Tuning a minibinder against serine acetyltransferase

The target, serine acetyltransferase from Enterobacterales: MLKNIGHVWREVKAAGSIKAKLVILLFRLSTIYQSSNALLKIISIPFVVLNKVINEWLFCVEIPHRTQIGFGLKIYHPHCIVVNSDVIIGANCTLRQGVTIGSVINREGHTTKSPVLGNQVELGANAILLGDITLGDNVKVGAGTVVTKSLAAGKVVVGYGARELN

The starting design, a 75-residue minibinder: GKSPEEALKELAKGDGKALLRRMMRLYQRIVDDEAMKAFLRSFGASDEMLEGYEKAEDKEAYLDEFIDALEKRRQ

Here is the predicted structure of the unmutated complex.
């Protein structure tokens, strides 16, 4: 319990803007809901509400209270971020504006599992991760890149670059 | 300590029942049914209870009955 407070404090201190500090703090307070202690789970509900109203509705940062994200989270330019509740993100990962991490509907009409990210994964602005995929530790995803297949640890991926039109 | 179900039963027995009811209604209003079912399962709801919740026409009444049932199981 006390170790988690120290980790949250370090995340908040390291965040570069007041908005990022508030986003991370409200998200982390809302994750008290994940406790096995029923009293803690129940008293966390006001923070779940704040994570919904302030982060999701006002700041447009949708990271649900049930999402499992390891400590050391960094969010640069926290807006237009969407993360599905069953996404798993490891420690020391970086999210940037416009990142989407979610499931897809398969050919049978069923929703897939959401992506699982390892540690120290870096997601560029407007990176999109979709479906039942795993990104290994230290993966880097370039800005604007759409990832629909699993990536081994240490891989660096980008989308296509600018193309000149004559 | 106590399991989530045991702690919930203790809250349902006394003055905490009103708080529990208020928090469950607040949670139900802001989350989707998937999240609410996960919440109820963490407090011991069976698959049949979760299906009943999903299909209930008056979900608030269903949650009130869930809380009342926890109170009646005190032993």
């Amino acid at each position: 319990m006390l170790k988690n407070i120290g980790h949250v404090w370090r995340e908040v201190k390291a965040a570069g803007s007041i908005k990022a500090k508030l986003v991370i703090l409200l998200f982390r307070l809302s994750t008290i809901y994940q406790s096995s202690n029923a009293l803690l789970k129940i008293i966390s509900i006001p923070f779940v509400v704040l994570n919904k109203v302030i982060n999701e509705w006002l700041f447009c940062v949708e990271i649900p209270h049930r999402t499992q994200i390891g400590f050391g989270l960094k969010i640069y330019h926290p807006h237009c971020i969407v993360v599905n509740s069953d996404v798993i993100i490891g420690a020391n990962c970086t999210l940037r504006q416009g990142v989407t991490i979610g499931s897809v509907i398969n050919r049978e009409g069923h929703t897939t599992k959401s992506p699982v990210l390892g540690n120290q994964v870096e997601l560029g602005a407007n990176a999109i991760l979709l479906g039942d995929i795993t990104l290994g530790d230290n993966v880097k995803v370039g800005a604007g890149t759409v990832v629909t297949k699993s990536l081994a640890a240490g891989k660096v991926v980008v989308g296509y670059g600018a193309r000149e039109l004559n | 300590g106590k399991s989530p179900e045991e702690a919930l039963k203790e809250l349902a027995k006394g003055d905490g029942k009103a708080l529990l009811r208020r928090m469950m209604r607040l949670y139900q209003r802001i989350v989707d049914d998937e999240a609410m079912k996960a919440f109820l399962r963490s407090f011991g709801a069976s698959d049949e209870m979760l299906e009943g919740y999903e299909k209930a026409e008056d979900k608030e009444a269903y949650l009130d009955e869930f809380i009342d049932a926890l109170e009646k199981r005190r032993q």

The site on the target is mostly helical. Ile42, Ile45, Pro46, Val48 and Val49 form a hydrophobic strip, bordered by Tyr33, Lys41, Lys52 and the loop residues His65 and Arg66. The binder meets it mainly with its second and third helices. All structures and outcomes here are computed predictions rather than measurements.

Q: In helix 3 of the binder, Ala35 grazes target Tyr33 and Arg66, and Ser42 just reaches target Lys41. Does A35I/S42V weaken the interaction?

A: Yes, it weakens the predicted interaction, and the variant has no reliable placement on the target. Both new side chains are hydrophobic and beta-branched, which may suit neither a helix nor this polar border.

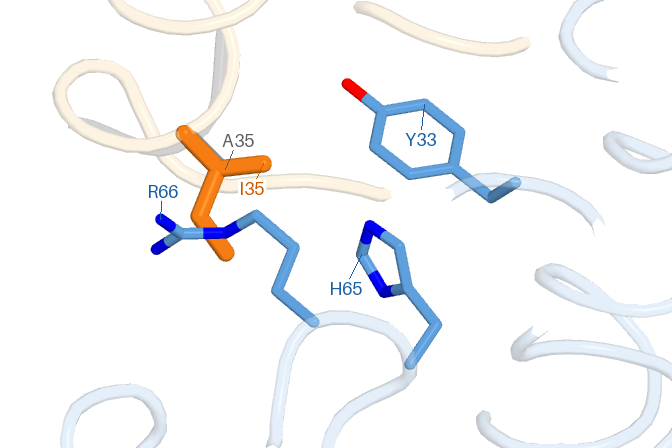
A35I laid onto the earlier design's pose, with the old side chain gray, the new one orange, and target Tyr33, His65 and Arg66 blue. The close-ups each come from a single predicted structure, whose polar contacts are dashed; the text counts only contacts that most of the models share.

Q: Binder Tyr27, in helix 2, hydrogen-bonds to target Tyr33 and His65 and lies against Ile45 and Val48. The binder's Met24, in the same helix, and Arg73, in a loop, make no lasting contact. Does M24Y/Y27F/R73E disrupt association with the target?

A: Yes, predicted association is disrupted, leaving the pose uncertain. Phenylalanine lacks tyrosine's hydrogen-bonding hydroxyl, a plausible cause, though the other two mutations could contribute.

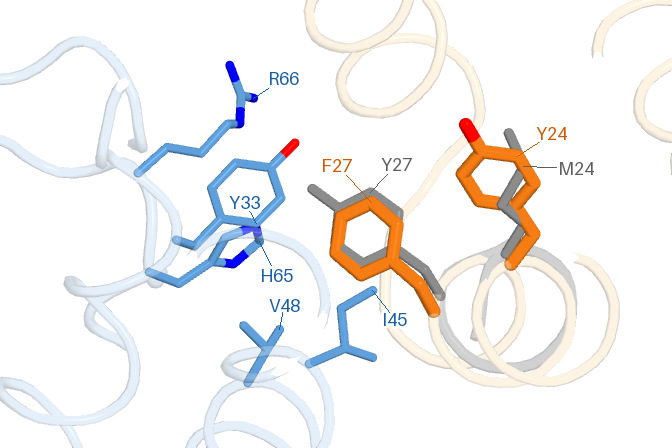
Y27F and M24Y overlaid on the earlier pose, near target Tyr33, Ile45, Val48 and His65.

Q: Binder Leu20, in helix 2, rests on target Ile42. Is binding diminished in the L20Y variant?

A: Yes, predicted binding is diminished, and no dependable complex emerges. This mutation stands alone, so the loss belongs to it. The larger, polar-tipped ring probably fits poorly where leucine meets isoleucine.

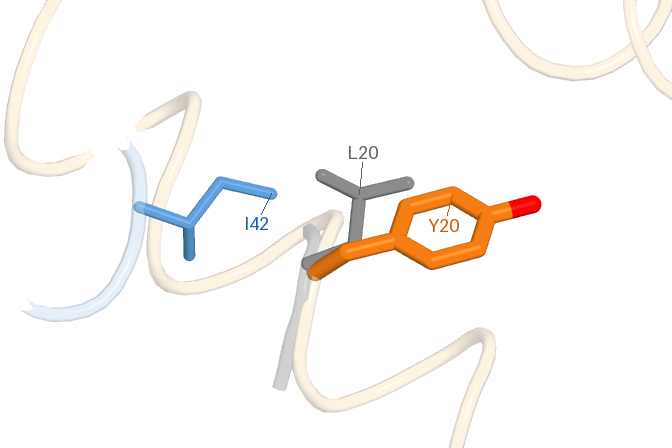
L20Y overlaid on the earlier pose, beside target Ile42.

Q: One turn beyond Tyr27 and its hydrogen bonds, binder Ile30 touches target Val48 and Val49, while binder Ser42 skims target Lys41. True or false: Y27T/I30L/S42Q strengthens binding.

A: False; predicted binding gets weaker. The pose is too uncertain to show new contacts, but threonine is likely too short to replace the tyrosine's ring and reach. Its effect cannot be separated from the others.

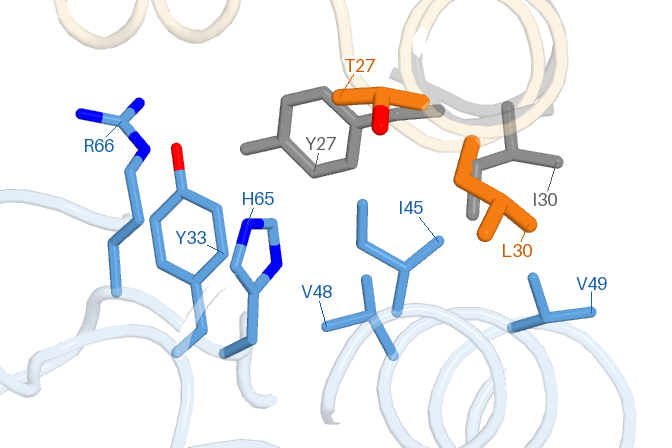
Y27T and I30L on the earlier pose, with target Tyr33, Val48, Val49 and His65.

Q: Binder Met23, in helix 2, nestles among target Ile42, Ile45 and Pro46. Binder Ala7, in helix 1, and Ser42 lightly touch target Ala38 and Lys41, respectively. Does A7F/M23N/S42N weaken the interaction?

A: Yes, the modelled interaction is weaker, with no trustworthy pose. A short, polar asparagine would be a poor match for the hydrophobic strip, although added bulk at binder position 7 might also interfere.

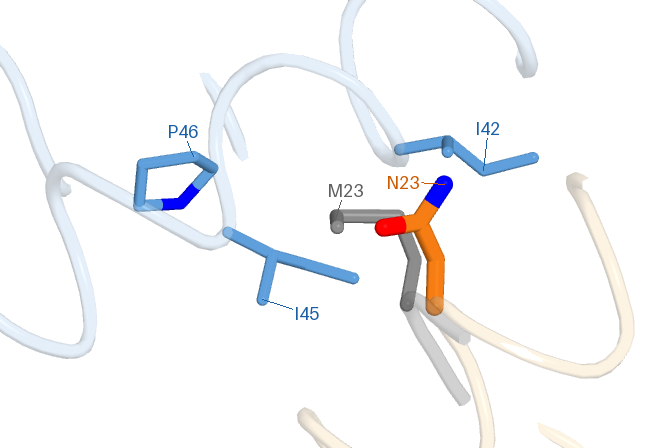
M23N on the earlier pose, facing target Ile42, Ile45 and Pro46.

Q: Binder Leu8, in helix 1, brushes target Ile42, and binder Leu26, in helix 2, covers target Ile45 and Val49. Does L8Y/L26Y disrupt association?

A: Yes, association is predicted to suffer, and the binder cannot be placed with confidence. Either tyrosine could crowd a space that holds a leucine.

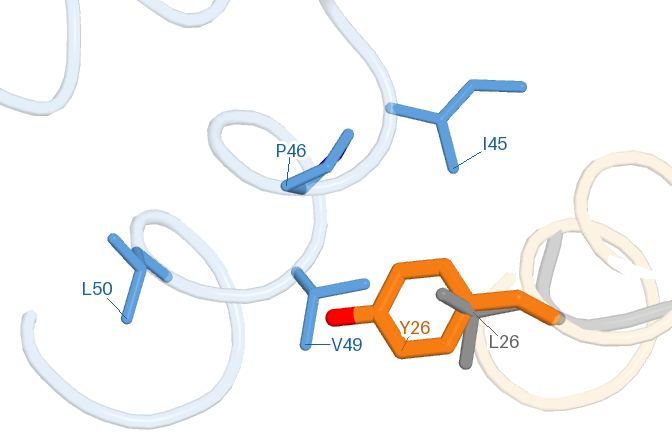
L26Y on the earlier pose, with target Ile45, Pro46, Val49 and Leu50.

Q: Binder Met23 and Ile30 both lie on the hydrophobic strip, and Val31, in the following loop, grazes target His65. Is binding diminished in the M23H/I30L/V31I variant?

A: Yes, computed binding is diminished, and the pose is unresolved. As with asparagine, a more polar residue at binder position 23 may be to blame. However, I30L has now also appeared in two weaker variants, so the cause stays open.

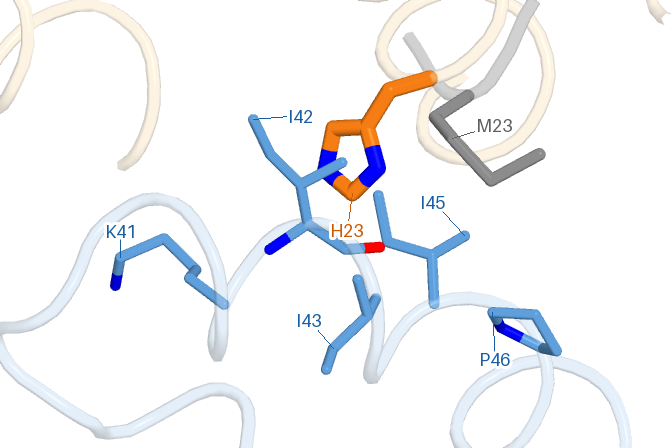
M23H on the earlier pose, near target Ile42, Ile45 and Pro46.

Q: The starting design is still the best design so far. Its Ala38, in helix 3, makes only glancing contact with target Arg66. True or false: A38E strengthens binding.

A: True, predicted binding improves. The new Glu38 hydrogen-bonds to target Tyr33, and neighboring binder Phe39 gains contact with target Ile42. The longer side chain likely helps by bringing an acceptor within reach of the tyrosine's hydroxyl. A38E is carried forward.

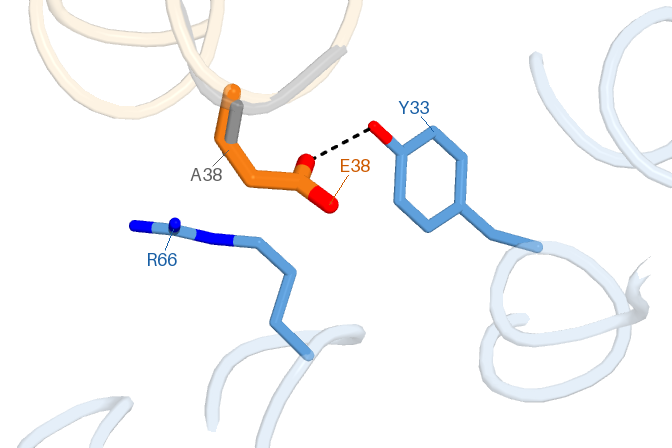
A38E with target Tyr33 and Arg66.

Q: Binder Leu26 sits against target Ile45 and Val49, and binder Glu34, in helix 3, just reaches target Arg66. Does L26Y/E34M weaken the interaction?

A: Yes, the predicted interaction is far weaker than in the best design so far, with no reliable pose. A second loss involving L26Y suggests that the ring is too bulky here, but removing a negative charge near target Arg66 could matter too.

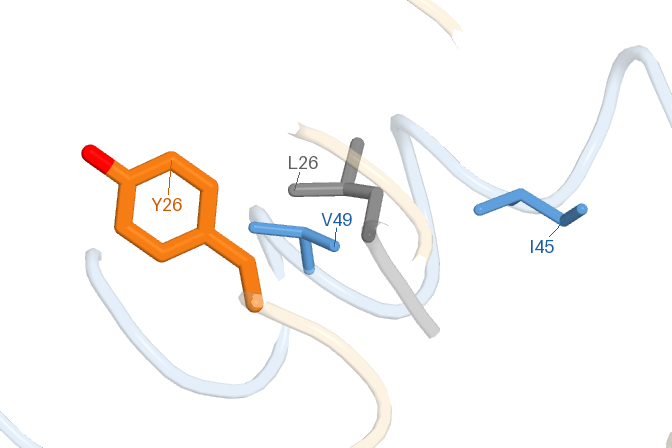
L26Y with target Ile45 and Val49.

Q: In the best design so far, binder Ala7 skims target Ala38, and binder Ile30 now leans on target Lys52 and Trp57. Does A7Q/I30V disrupt association?

A: No, predicted association is promoted. Gln7 lies against target Ala38 and hydrogen-bonds to its backbone, while Val30 meets target Val49 and Lys52. Binder Glu38 gains contact with target Arg66, though binder Leu26 loses its hold on the strip. The backbone bond may anchor helix 1, or the smaller valine may settle more easily. Both mutations are kept.

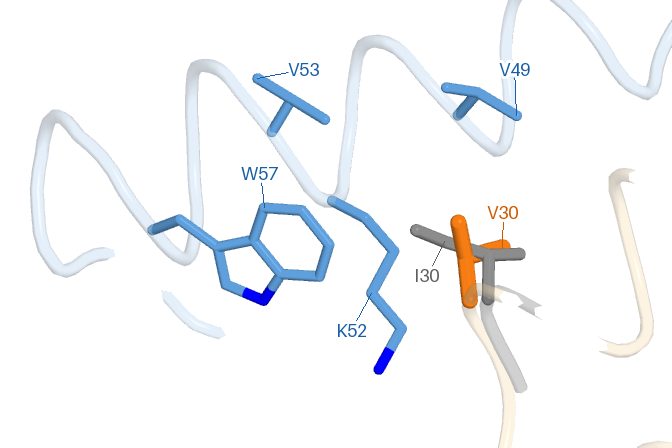
I30V with target Val49, Lys52, Val53 and Trp57.

Q: Binder Val31 has only faint contact with target His65, as does binder Ala35 with target Tyr33 and Arg66. Binder Lys37, in helix 3, has no regular partner on the target. Is binding diminished in the V31M/A35D/K37I variant?

A: No; predicted binding is enhanced. Met31 reaches target Val48 and Lys52, Asp35 forms a salt bridge with target Arg66, and Ile37 remains without a steady contact. Elsewhere, binder Gln7 adds a hydrogen bond to the backbone of target Ser36, and binder Leu26 returns to the strip. In exchange, binder Tyr27 loses its hydrogen bond to target Tyr33, and binder Phe39 leaves target Lys41. Longer hydrophobic reach and charge pairing are both plausible contributors, and all three mutations go forward together.

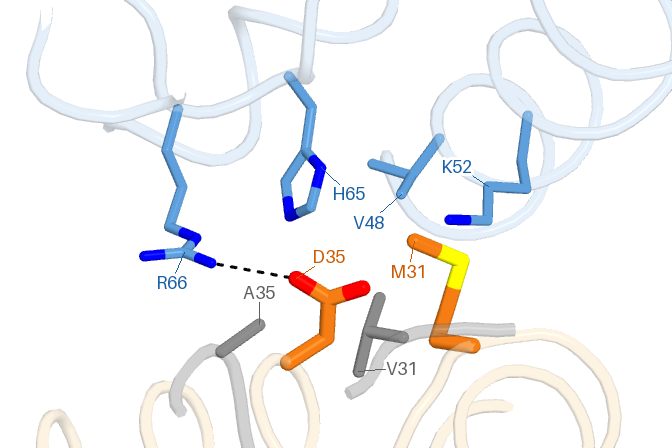
V31M and A35D with target Val48, Lys52, His65 and Arg66.

Q: Binder Val30 now touches target Val49, Lys52 and Trp57. True or false: V30E strengthens binding.

A: False; predicted binding is essentially unchanged. Glu30 keeps only target Val49 and forms no salt bridge with Lys52. Binder Leu26 picks up target Pro46, while binder Tyr27 loses target Val48. This position may be exposed enough to tolerate a charge. Valine stays.

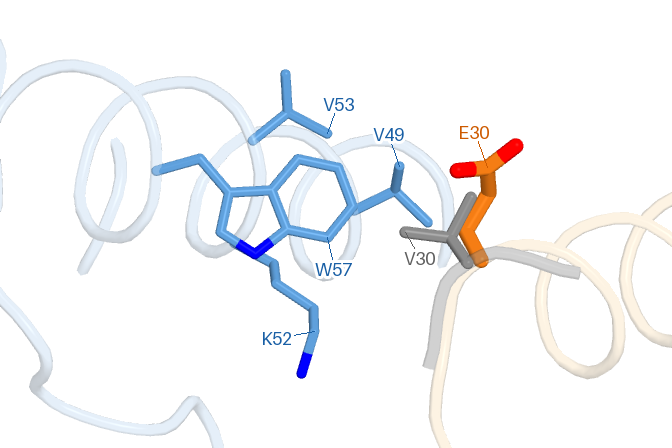
V30E with target Val49, Lys52, Val53 and Trp57.

Q: Binder Tyr27 still hydrogen-bonds to target His65 and rests on Tyr33, Ile45 and Val48. Binder Val30 has the contacts just described, and Ala12, in helix 1, has none that persist. Does A12Q/Y27F/V30E weaken the interaction?

A: Yes, it greatly weakens the predicted interaction, and no convincing pose remains. V30E alone is neutral and Ala12 lies outside the interface, so suspicion falls again on the missing hydroxyl, although Y27F is never tested by itself.

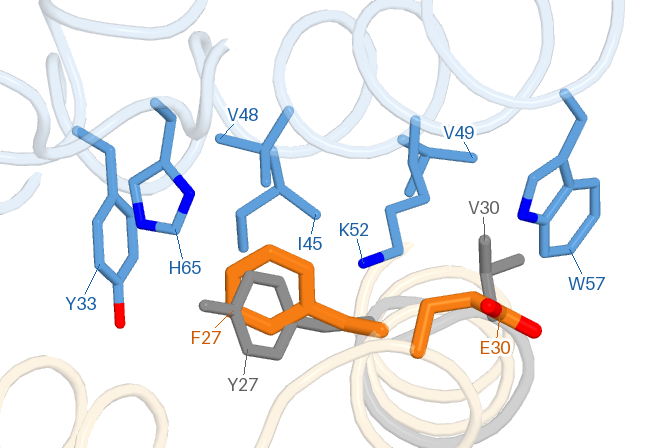
Y27F and V30E with target Tyr33, Ile45, Val49, Lys52 and His65.

Q: Binder Phe43, in helix 3, fits against target Ala38, Lys41 and Ile42. Does F43W disrupt association?

A: Yes, modelled association is disrupted. Trp43 keeps target Ala38 and Lys41 but loses Ile42. New contacts from binder Leu11 to target Ala38, and from binder Phe39 to target Lys41 and Ile45, do not compensate. The larger ring probably sits less snugly.

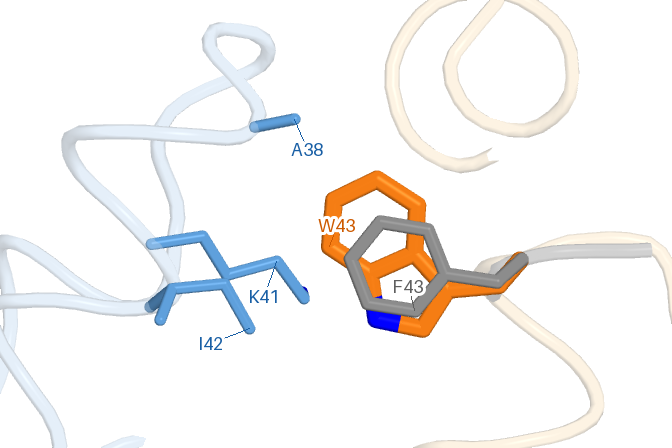
F43W with target Ala38, Lys41 and Ile42.

Q: Binder Leu8 lightly touches target Ala38 and Ile42. Is binding diminished in the L8I variant?

A: No, predicted binding is about the same. Ile8 settles against target Ile42, and binder Phe39 gains target Ile45, with no evident benefit. This peripheral position seems to accept either isomer, and leucine is retained.

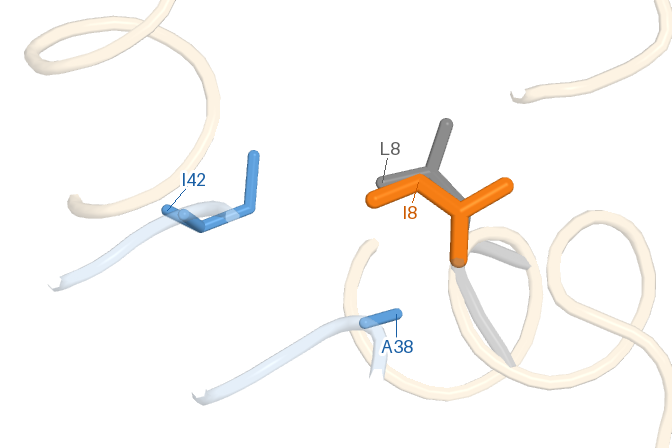
L8I with target Ala38 and Ile42.

The best design overall carries A7Q/I30V/V31M/A35D/K37I/A38E. It is predicted to bind far better than the starting design, with a confidently modelled interface.

Its sequence: GKSPEEQLKELAKGDGKALLRRMMRLYQRVMDDEDMIEFLRSFGASDEMLEGYEKAEDKEAYLDEFIDALEKRRQ

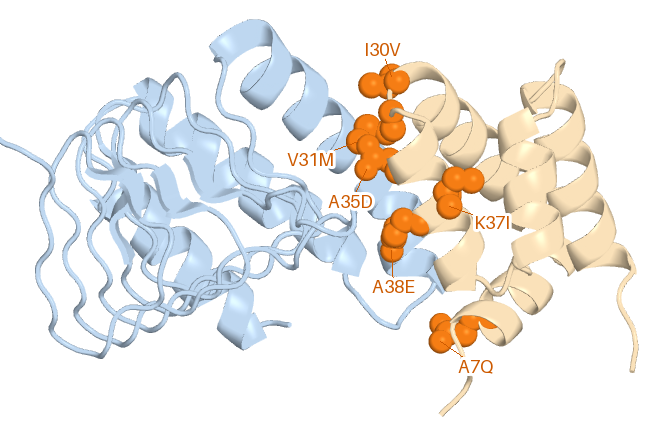
The whole final complex, with the target pale blue, the binder pale orange, and side chains that differ from the start as orange spheres.

For this target, the predictions favor a closely fitted hydrophobic center. Binder Leu20, Met23, Leu26, Val30 and Met31 follow the strip, while Phe39 and Phe43 gather around target Ile42. Binder Tyr27 supplies both a ring for packing and a hydrogen bond to target His65.

At the border, they favor polar side chains that reach a partner: binder Gln7 to the backbone of target Ser36 and Ala38, binder Ser42 to target Lys41, and binder Asp35 and Glu38 in salt bridges with target Arg66. Glu38, which also hydrogen-bonds to target Tyr33, is the only improvement tested alone.

Binder positions 8 and 30 allow some latitude. The predictions argue against the bulkier tyrosine at 20 and tryptophan at 43. Less directly, since the evidence comes from combined mutations, they argue against tyrosine at 26, polar residues at 23, and replacing Tyr27.